# Substitutions in a minibinder against a Hyphomicrobiales DUF2147 domain-containing protein

The target was a DUF2147 domain-containing protein from Hyphomicrobiales.

Target sequence: MVWKILSSLIFAGALVTPAFSQTQLMPLAQQAVGVWADENGDSNIKIAPCGQALCGSVVWLKAPTDDAGRPKTDVKNPDKTLRNRPVLGLKIIAGLKFDADNASLKGKVYNADDGKVYDLYLRPAGRTMEVEGCLLQILCDTQTWTRVR

Starting binder sequence: MKEFLRKELEEIFDEVKGKNIKTPEEFVEEYKGSKLFEFVLSKVGSSSENRKYLEKQLKKFFKSFVVIKDTDKKEIALDFFANLLKRFIDKN

Nothing here rests on measurement; every structure and every effect on binding is a computed prediction.

## 1. D79N and R87H

The pair D79N and R87H was predicted to be unfavorable for binding. In the starting binder, both residues projected from helix 5 into salt bridges, D79 with the target's K116 and R87 with its D141. Asparagine is neutral, and histidine is shorter than arginine and mostly uncharged, so neither could be expected to sustain the pairing. The variant could not be placed reliably on the target, and the starting design remained the reference.

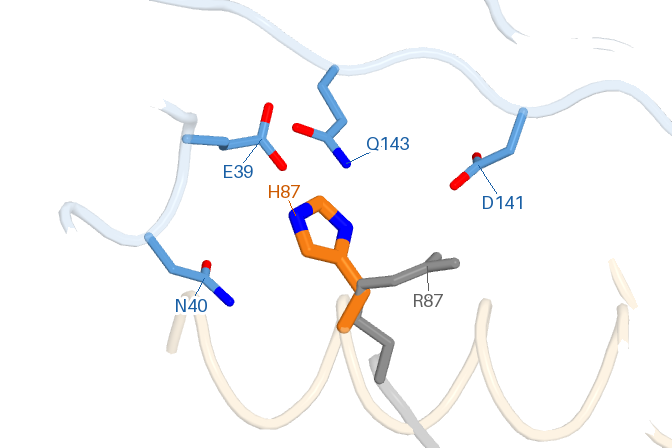
R87H near the target's E39, N40, D141 and Q143, with the old side chain in gray, the new one in orange and target residues in blue. These views use one predicted model apiece and draw its polar contacts as dashes; the discussion ignores those that don't recur across predictions.

## 2. A77I

In this binder, A77I made little difference to predicted binding. The alanine, on helix 5, rested against L139 of the target, whereas isoleucine only grazed that residue despite its size. A side chain branched so near the backbone may have had trouble directing its extra bulk toward the leucine. The reference kept A77.

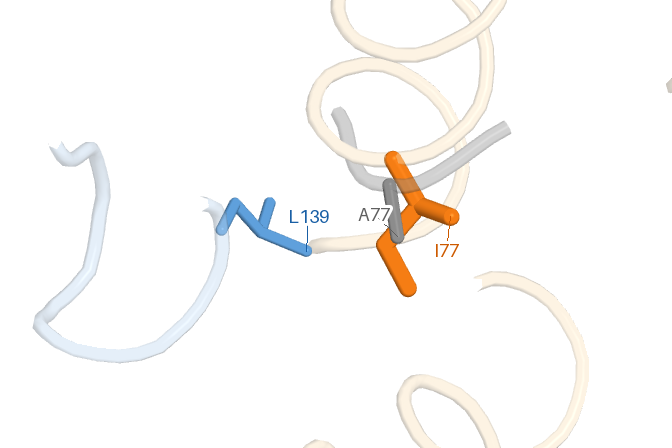
A77I beside the target's L139.

## 3. K73Q and F80L

Modelled engagement of the target fell sharply with K73Q and F80L. The binder's K73, in the loop before helix 5, had lain against the target's L136, while F80 on the helix covered the target's L139 and C140. Glutamine offers less aliphatic surface than lysine, and leucine lacks the broad face of a ring, so both substitutions could have thinned the hydrophobic contact. No dependable binding mode emerged, and neither was kept.

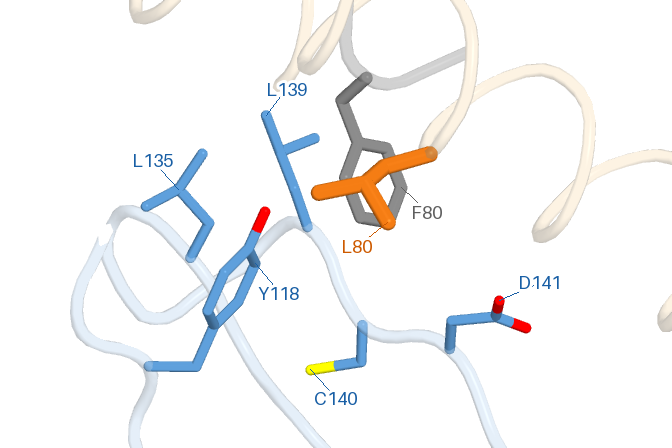
F80L among the target's Y118, L135, L139, C140 and D141.

## 4. K63N and S64A

Together, K63N and S64A were favorable for predicted binding. Both sites lay on binder helix 4, where K63 had brushed the target's I138, and S64 both I138 and L139. Afterwards N63 made no persistent contact and A64 only skimmed L139, so the contacts hardly explained the gain. Alanine favors a helix more than serine does and spares a hydroxyl from nonpolar surroundings, which may have helped, though the substitutions were never separated. This variant became the reference.

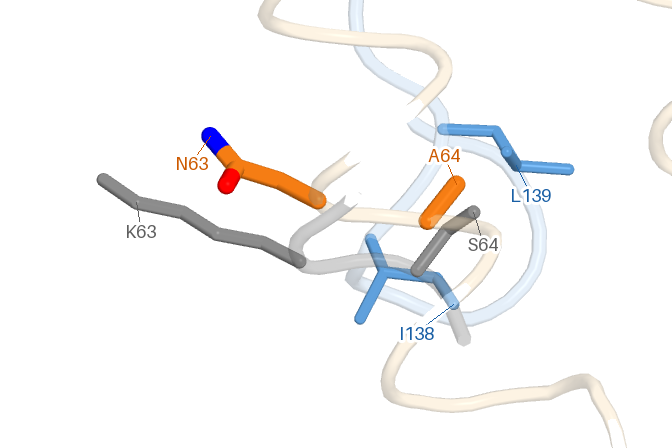
S64A and K63N next to the target's I138 and L139.

## 5. V67A

V67A left the binder's predicted affinity about where it was. The valine on helix 4 had sat against the target's I138, and alanine retained only a glancing touch. That the loss of two methyl groups mattered so little suggested a peripheral contact. V67 stayed in the reference.

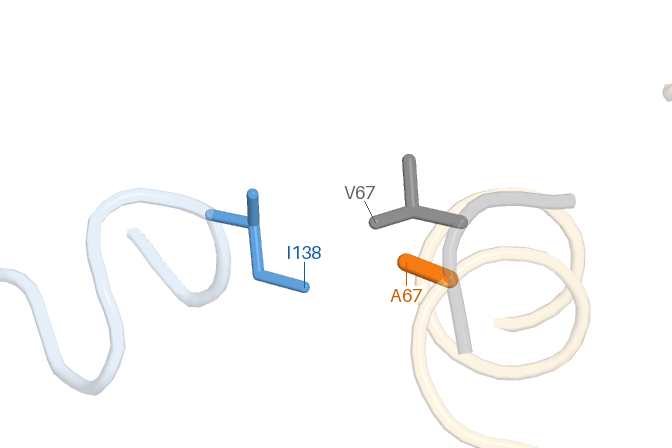
V67A opposite the target's I138.

## 6. F80Y

The F80Y variant was predicted to engage the target far more weakly. Phenylalanine had nestled against the target's Y118, L139 and C140, but tyrosine met L135 and L139 instead, and the binder shifted. Elsewhere on helix 5, A77 left the target's L139, L84 left D141, and K91 lost its salt bridge to E39. I would infer that this close-fitting, largely nonpolar site could not house the hydroxyl without displacing the helix. The reference was unchanged.

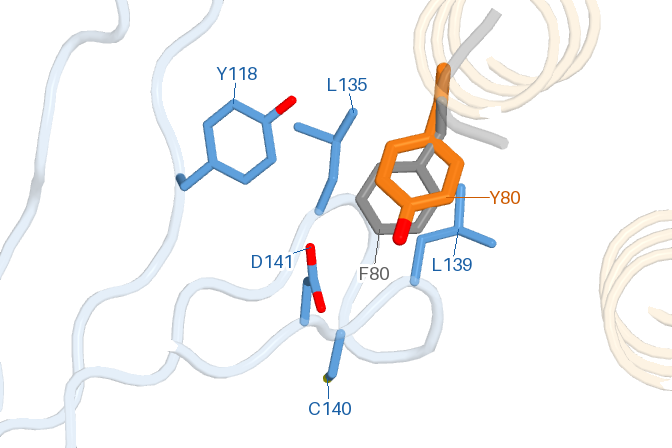
F80Y with the target's Y118, L135, L139, C140 and D141.

## 7. I68L

I68L had a favorable effect on computed binding. From helix 4, the isoleucine had scarcely reached the target's I138, whereas leucine settled against it. The two are isomers, so the gain probably came from shape: leucine branches one carbon farther from the backbone, and it also suits a helix better. L68 joined N63 and A64 in the new reference.

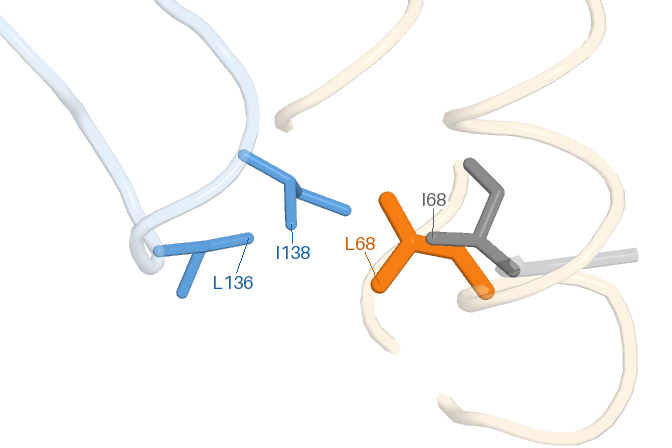
I68L near the target's L136 and I138.

## 8. A64V and A77L

In this binder, A64V with A77L greatly reduced predicted binding. The binder's A64 had lightly touched the target's I138 and L139, and valine now pressed on L139. At position 77 the reverse happened, with leucine making only marginal contact where alanine had fitted against that same L139. The binder's K91 also came away from the target's E39. Two branched side chains converging on one leucine may have crowded it, but either could have been responsible. Both alanines were retained.

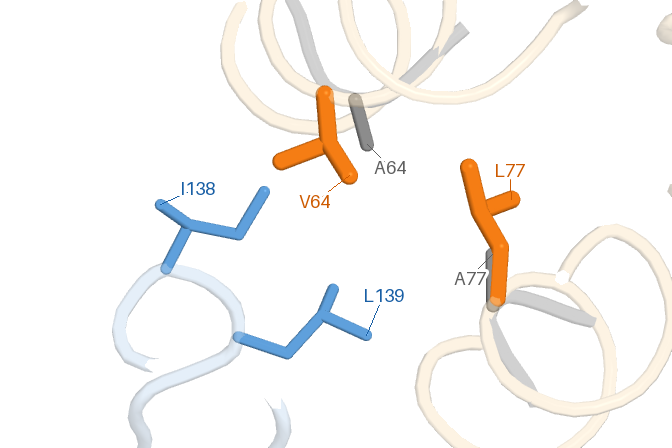
A64V and A77L around the target's I138 and L139, with the old binder superposed on the new pose.

## 9. L68F and I76F

Predicted engagement dropped steeply in the variant carrying L68F and I76F. On helix 4, F68 spread across the target's L136, I138 and L139, where leucine had met I138. On helix 5, F76 lay against the target's L136, as isoleucine had. The contacts therefore did not account for the loss, although two rigid rings near L136 might have strained the binder's own packing. The variant was set aside.

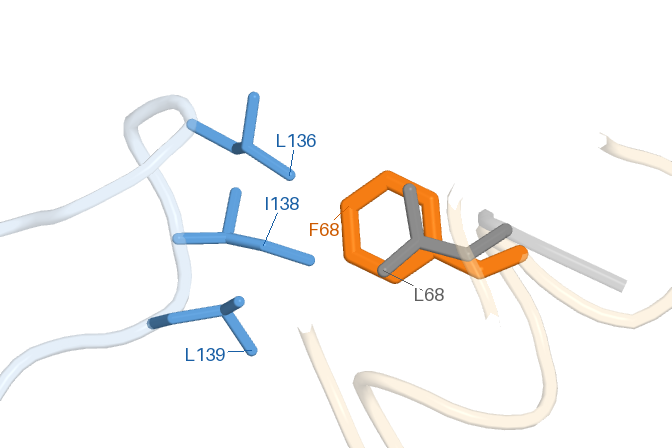
L68F alongside the target's L136, I138 and L139.

## 10. F88Y

F88Y had essentially no effect on modelled binding. Although position 88 was on binder helix 5, neither ring made lasting contact with the target. The hydroxyl that had been so disruptive at position 80 was presumably tolerated here because it stayed clear of the interface. The reference kept F88.

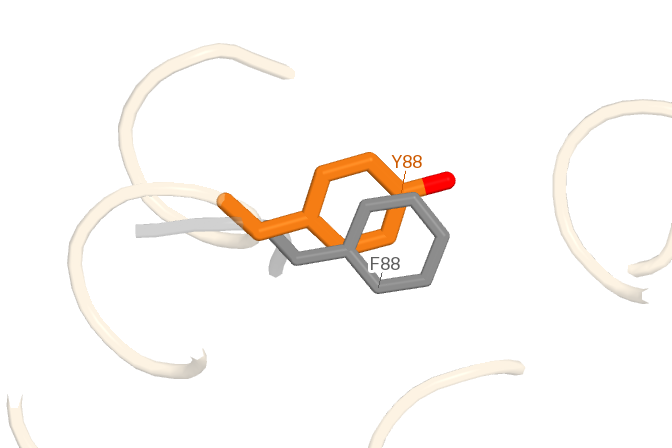
F88Y, with no target residue near enough to be shown.

## 11. K73E and F80L

Combining K73E with F80L severely reduced the binder's predicted affinity. In the reference, the loop residue K73 leaned on the target's L136, and F80 contacted its Y118, L139, C140 and D141. With a shorter, acidic residue in the loop and the ring gone, the complex had no trustworthy arrangement. F80L was common to this variant and variant 3, making it a natural suspect, but both had also lost K73. Neither substitution was carried forward.

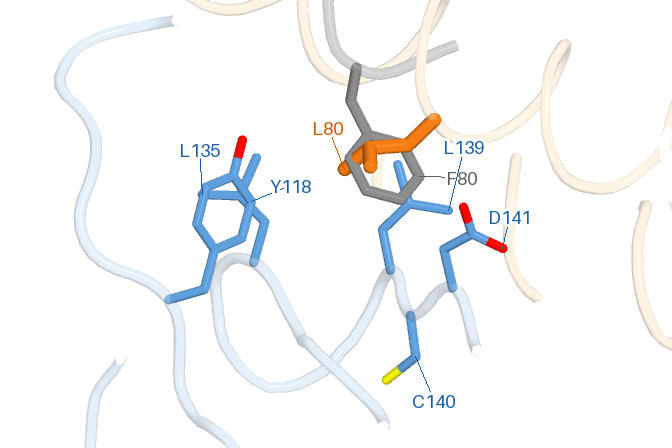
F80L facing the target's Y118, L135, L139, C140 and D141.

## 12. V67W

Computed engagement of the target waned with V67W. Tryptophan lay against the target's I138 just as valine had, so the much larger side chain found no new partner. Since alanine had been tolerated here, this helix 4 position seemed to gain little from size and perhaps lacked room for an indole. The reference again kept valine.

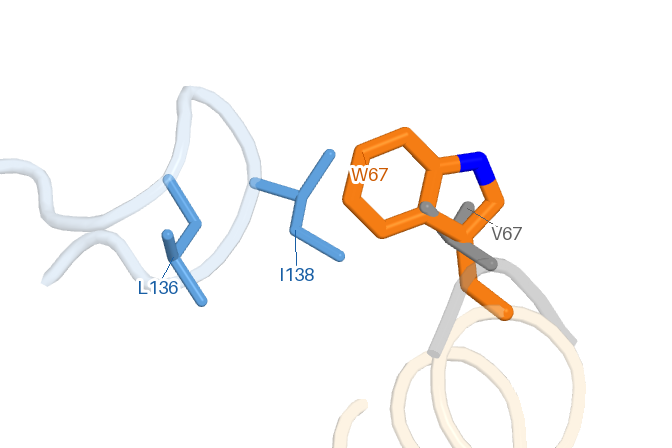
V67W by the target's L136 and I138.

## 13. F80Q and L84Y

F80Q together with L84Y was strongly unfavorable for predicted binding. These residues sat a turn apart on binder helix 5, F80 against the target's Y118, L139, C140 and D141, and L84 against D141. The variant put a polar amide into the ring's site and a bulky phenol beside it, and its position on the target became uncertain. Poorer hydrophobic burial and crowding were both plausible causes. It did not replace the reference.

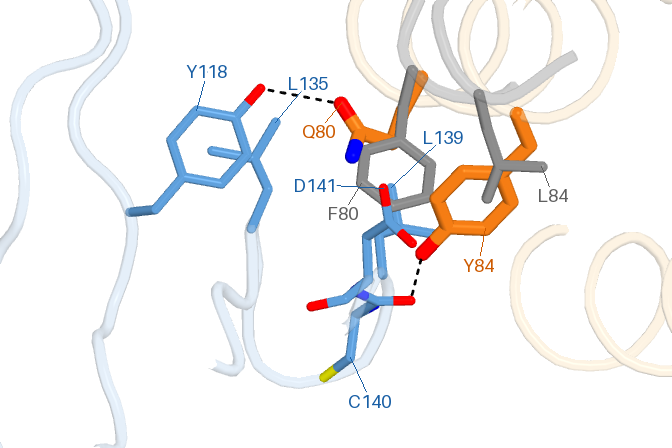
F80Q and L84Y near the target's Y118, L135, L139, C140 and D141.

## 14. F80Y

In the binder now carrying L68, F80Y again cut predicted binding heavily. Tyrosine kept the phenylalanine's contacts with the target's Y118 and L139 but lost C140 and D141. The binder's A77 and L84 parted from the target's L139 and D141, respectively, and the salt bridge from R87 to D141 broke. A new hydrogen bond from the binder's K91 to the target's N40 evidently did not compensate. This second isolated test strengthened the inference that the hydroxyl unseated helix 5, and F80 stayed.

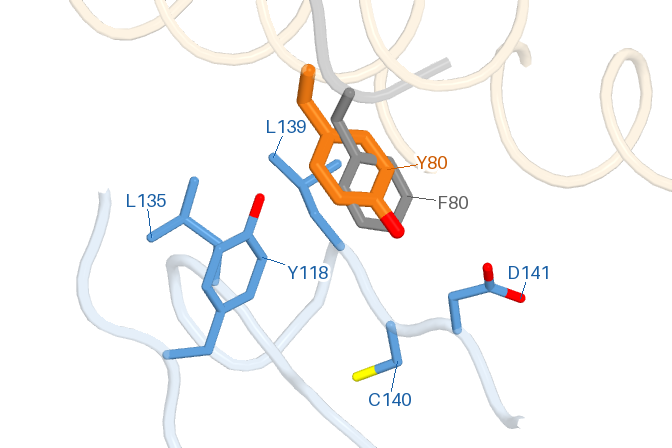
F80Y amid the target's Y118, L135, L139, C140 and D141.

## 15. K73G and L84N

Engagement by the K73G and L84N variant was predicted to be much poorer. Glycine removed the side chain that had rested on the target's L136 and probably loosened the binder's loop. Asparagine replaced the leucine lying against the target's D141 with a polar residue less suited to a helix. The binder had no convincing placement, so a result with F80 intact suggested that at least one of these flanking positions mattered too. Both substitutions were dropped.

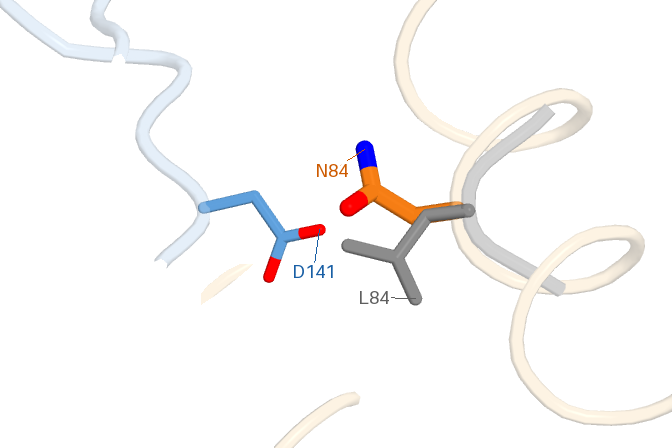
L84N by the target's D141, with the variant superposed on the reference pose.

## 16. R6Y and A77M

R6Y combined with A77M was favorable in the prediction. Position 6, on binder helix 1, made no sustained contact with the target as either arginine or tyrosine. M77 preserved the alanine's contact with the target's L139, and the binder's L68 now reached L139 too. Unbranched, flexible methionine may have fitted where isoleucine and leucine had made only slight contact, though an indirect contribution from R6Y could not be excluded. This variant became the reference.

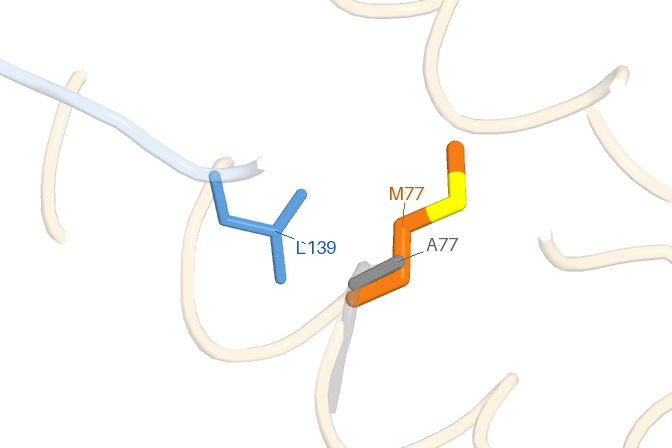
A77M next to the target's L139.

## 17. L9A and F81Y

In this binder, L9A and F81Y left predicted binding much the same. Position 9 on helix 1 had no stable target contact before or after, and Y81 on helix 5 lay against the target's L139 as phenylalanine had. The binder's A64 gained contact with the target's I138 while V67 lost it, and the hydrogen bond from the binder's K60 to the backbone of the target's C140 disappeared. The binder's D79 also no longer sat close to the target's like-charged D114, so gains and losses may have offset one another. The reference stood.

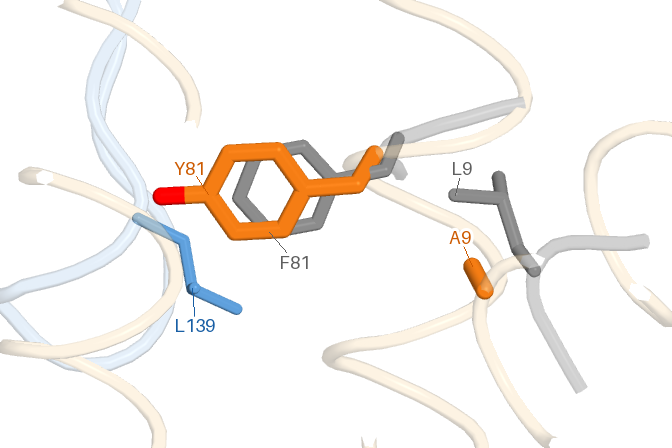
F81Y and L9A, with the target's L139.

## The final design and what the target favors

The best design was variant 16, carrying R6Y, K63N, S64A, I68L and A77M. It was predicted to bind far better than the starting design, with a confidently modelled interface.

Final binder sequence: MKEFLYKELEEIFDEVKGKNIKTPEEFVEEYKGSKLFEFVLSKVGSSSENRKYLEKQLKKFFNAFVVLKDTDKKEIMLDFFANLLKRFIDKN

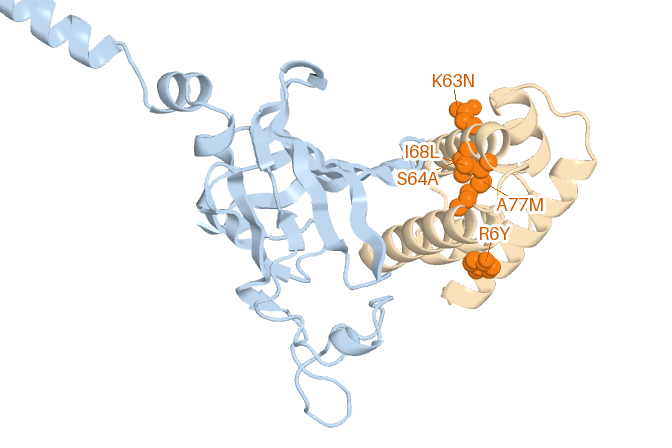
The whole final complex, with the target in pale blue, the binder in pale orange and side chains that differ from the start as orange spheres.

The predictions favored a close nonpolar fit of binder helices 4 and 5, and the loop between them, around the target's stretch from L135 to C140. The clearest preference was for phenylalanine at binder position 80, against the target's Y118, L139 and C140. Around it, the binder's L68, M77 and F81 converged on the target's L139, with L68 also reaching L136. Leucine was preferred to isoleucine at 68, while methionine at 77 and alanine at 64 each belonged to a favorable pair. Position 81 accepted tyrosine in the one pair tried, and a small aliphatic residue sufficed at 67, beside the target's I138.

Further out, the favored design set K73 against the target's L136, I76 against L135 and L84 against D141, and its K60 hydrogen-bonded to the backbone of C140. Complementary charges lined helix 5, with the binder's D79, R87 and K91 pairing with the target's K116, D141 and E39, although D79 also lay near the acidic D114. These residues appeared worth keeping, but none was changed alone.

Above all, the predictions argued against replacing F80, even with tyrosine. They also disfavored tryptophan at 67, phenylalanines at both 68 and 76, valine at 64 together with leucine at 77, and neutralizing D79 and R87 together. Around this hydrophobic stretch, the shape of a side chain appeared to count for more than added bulk.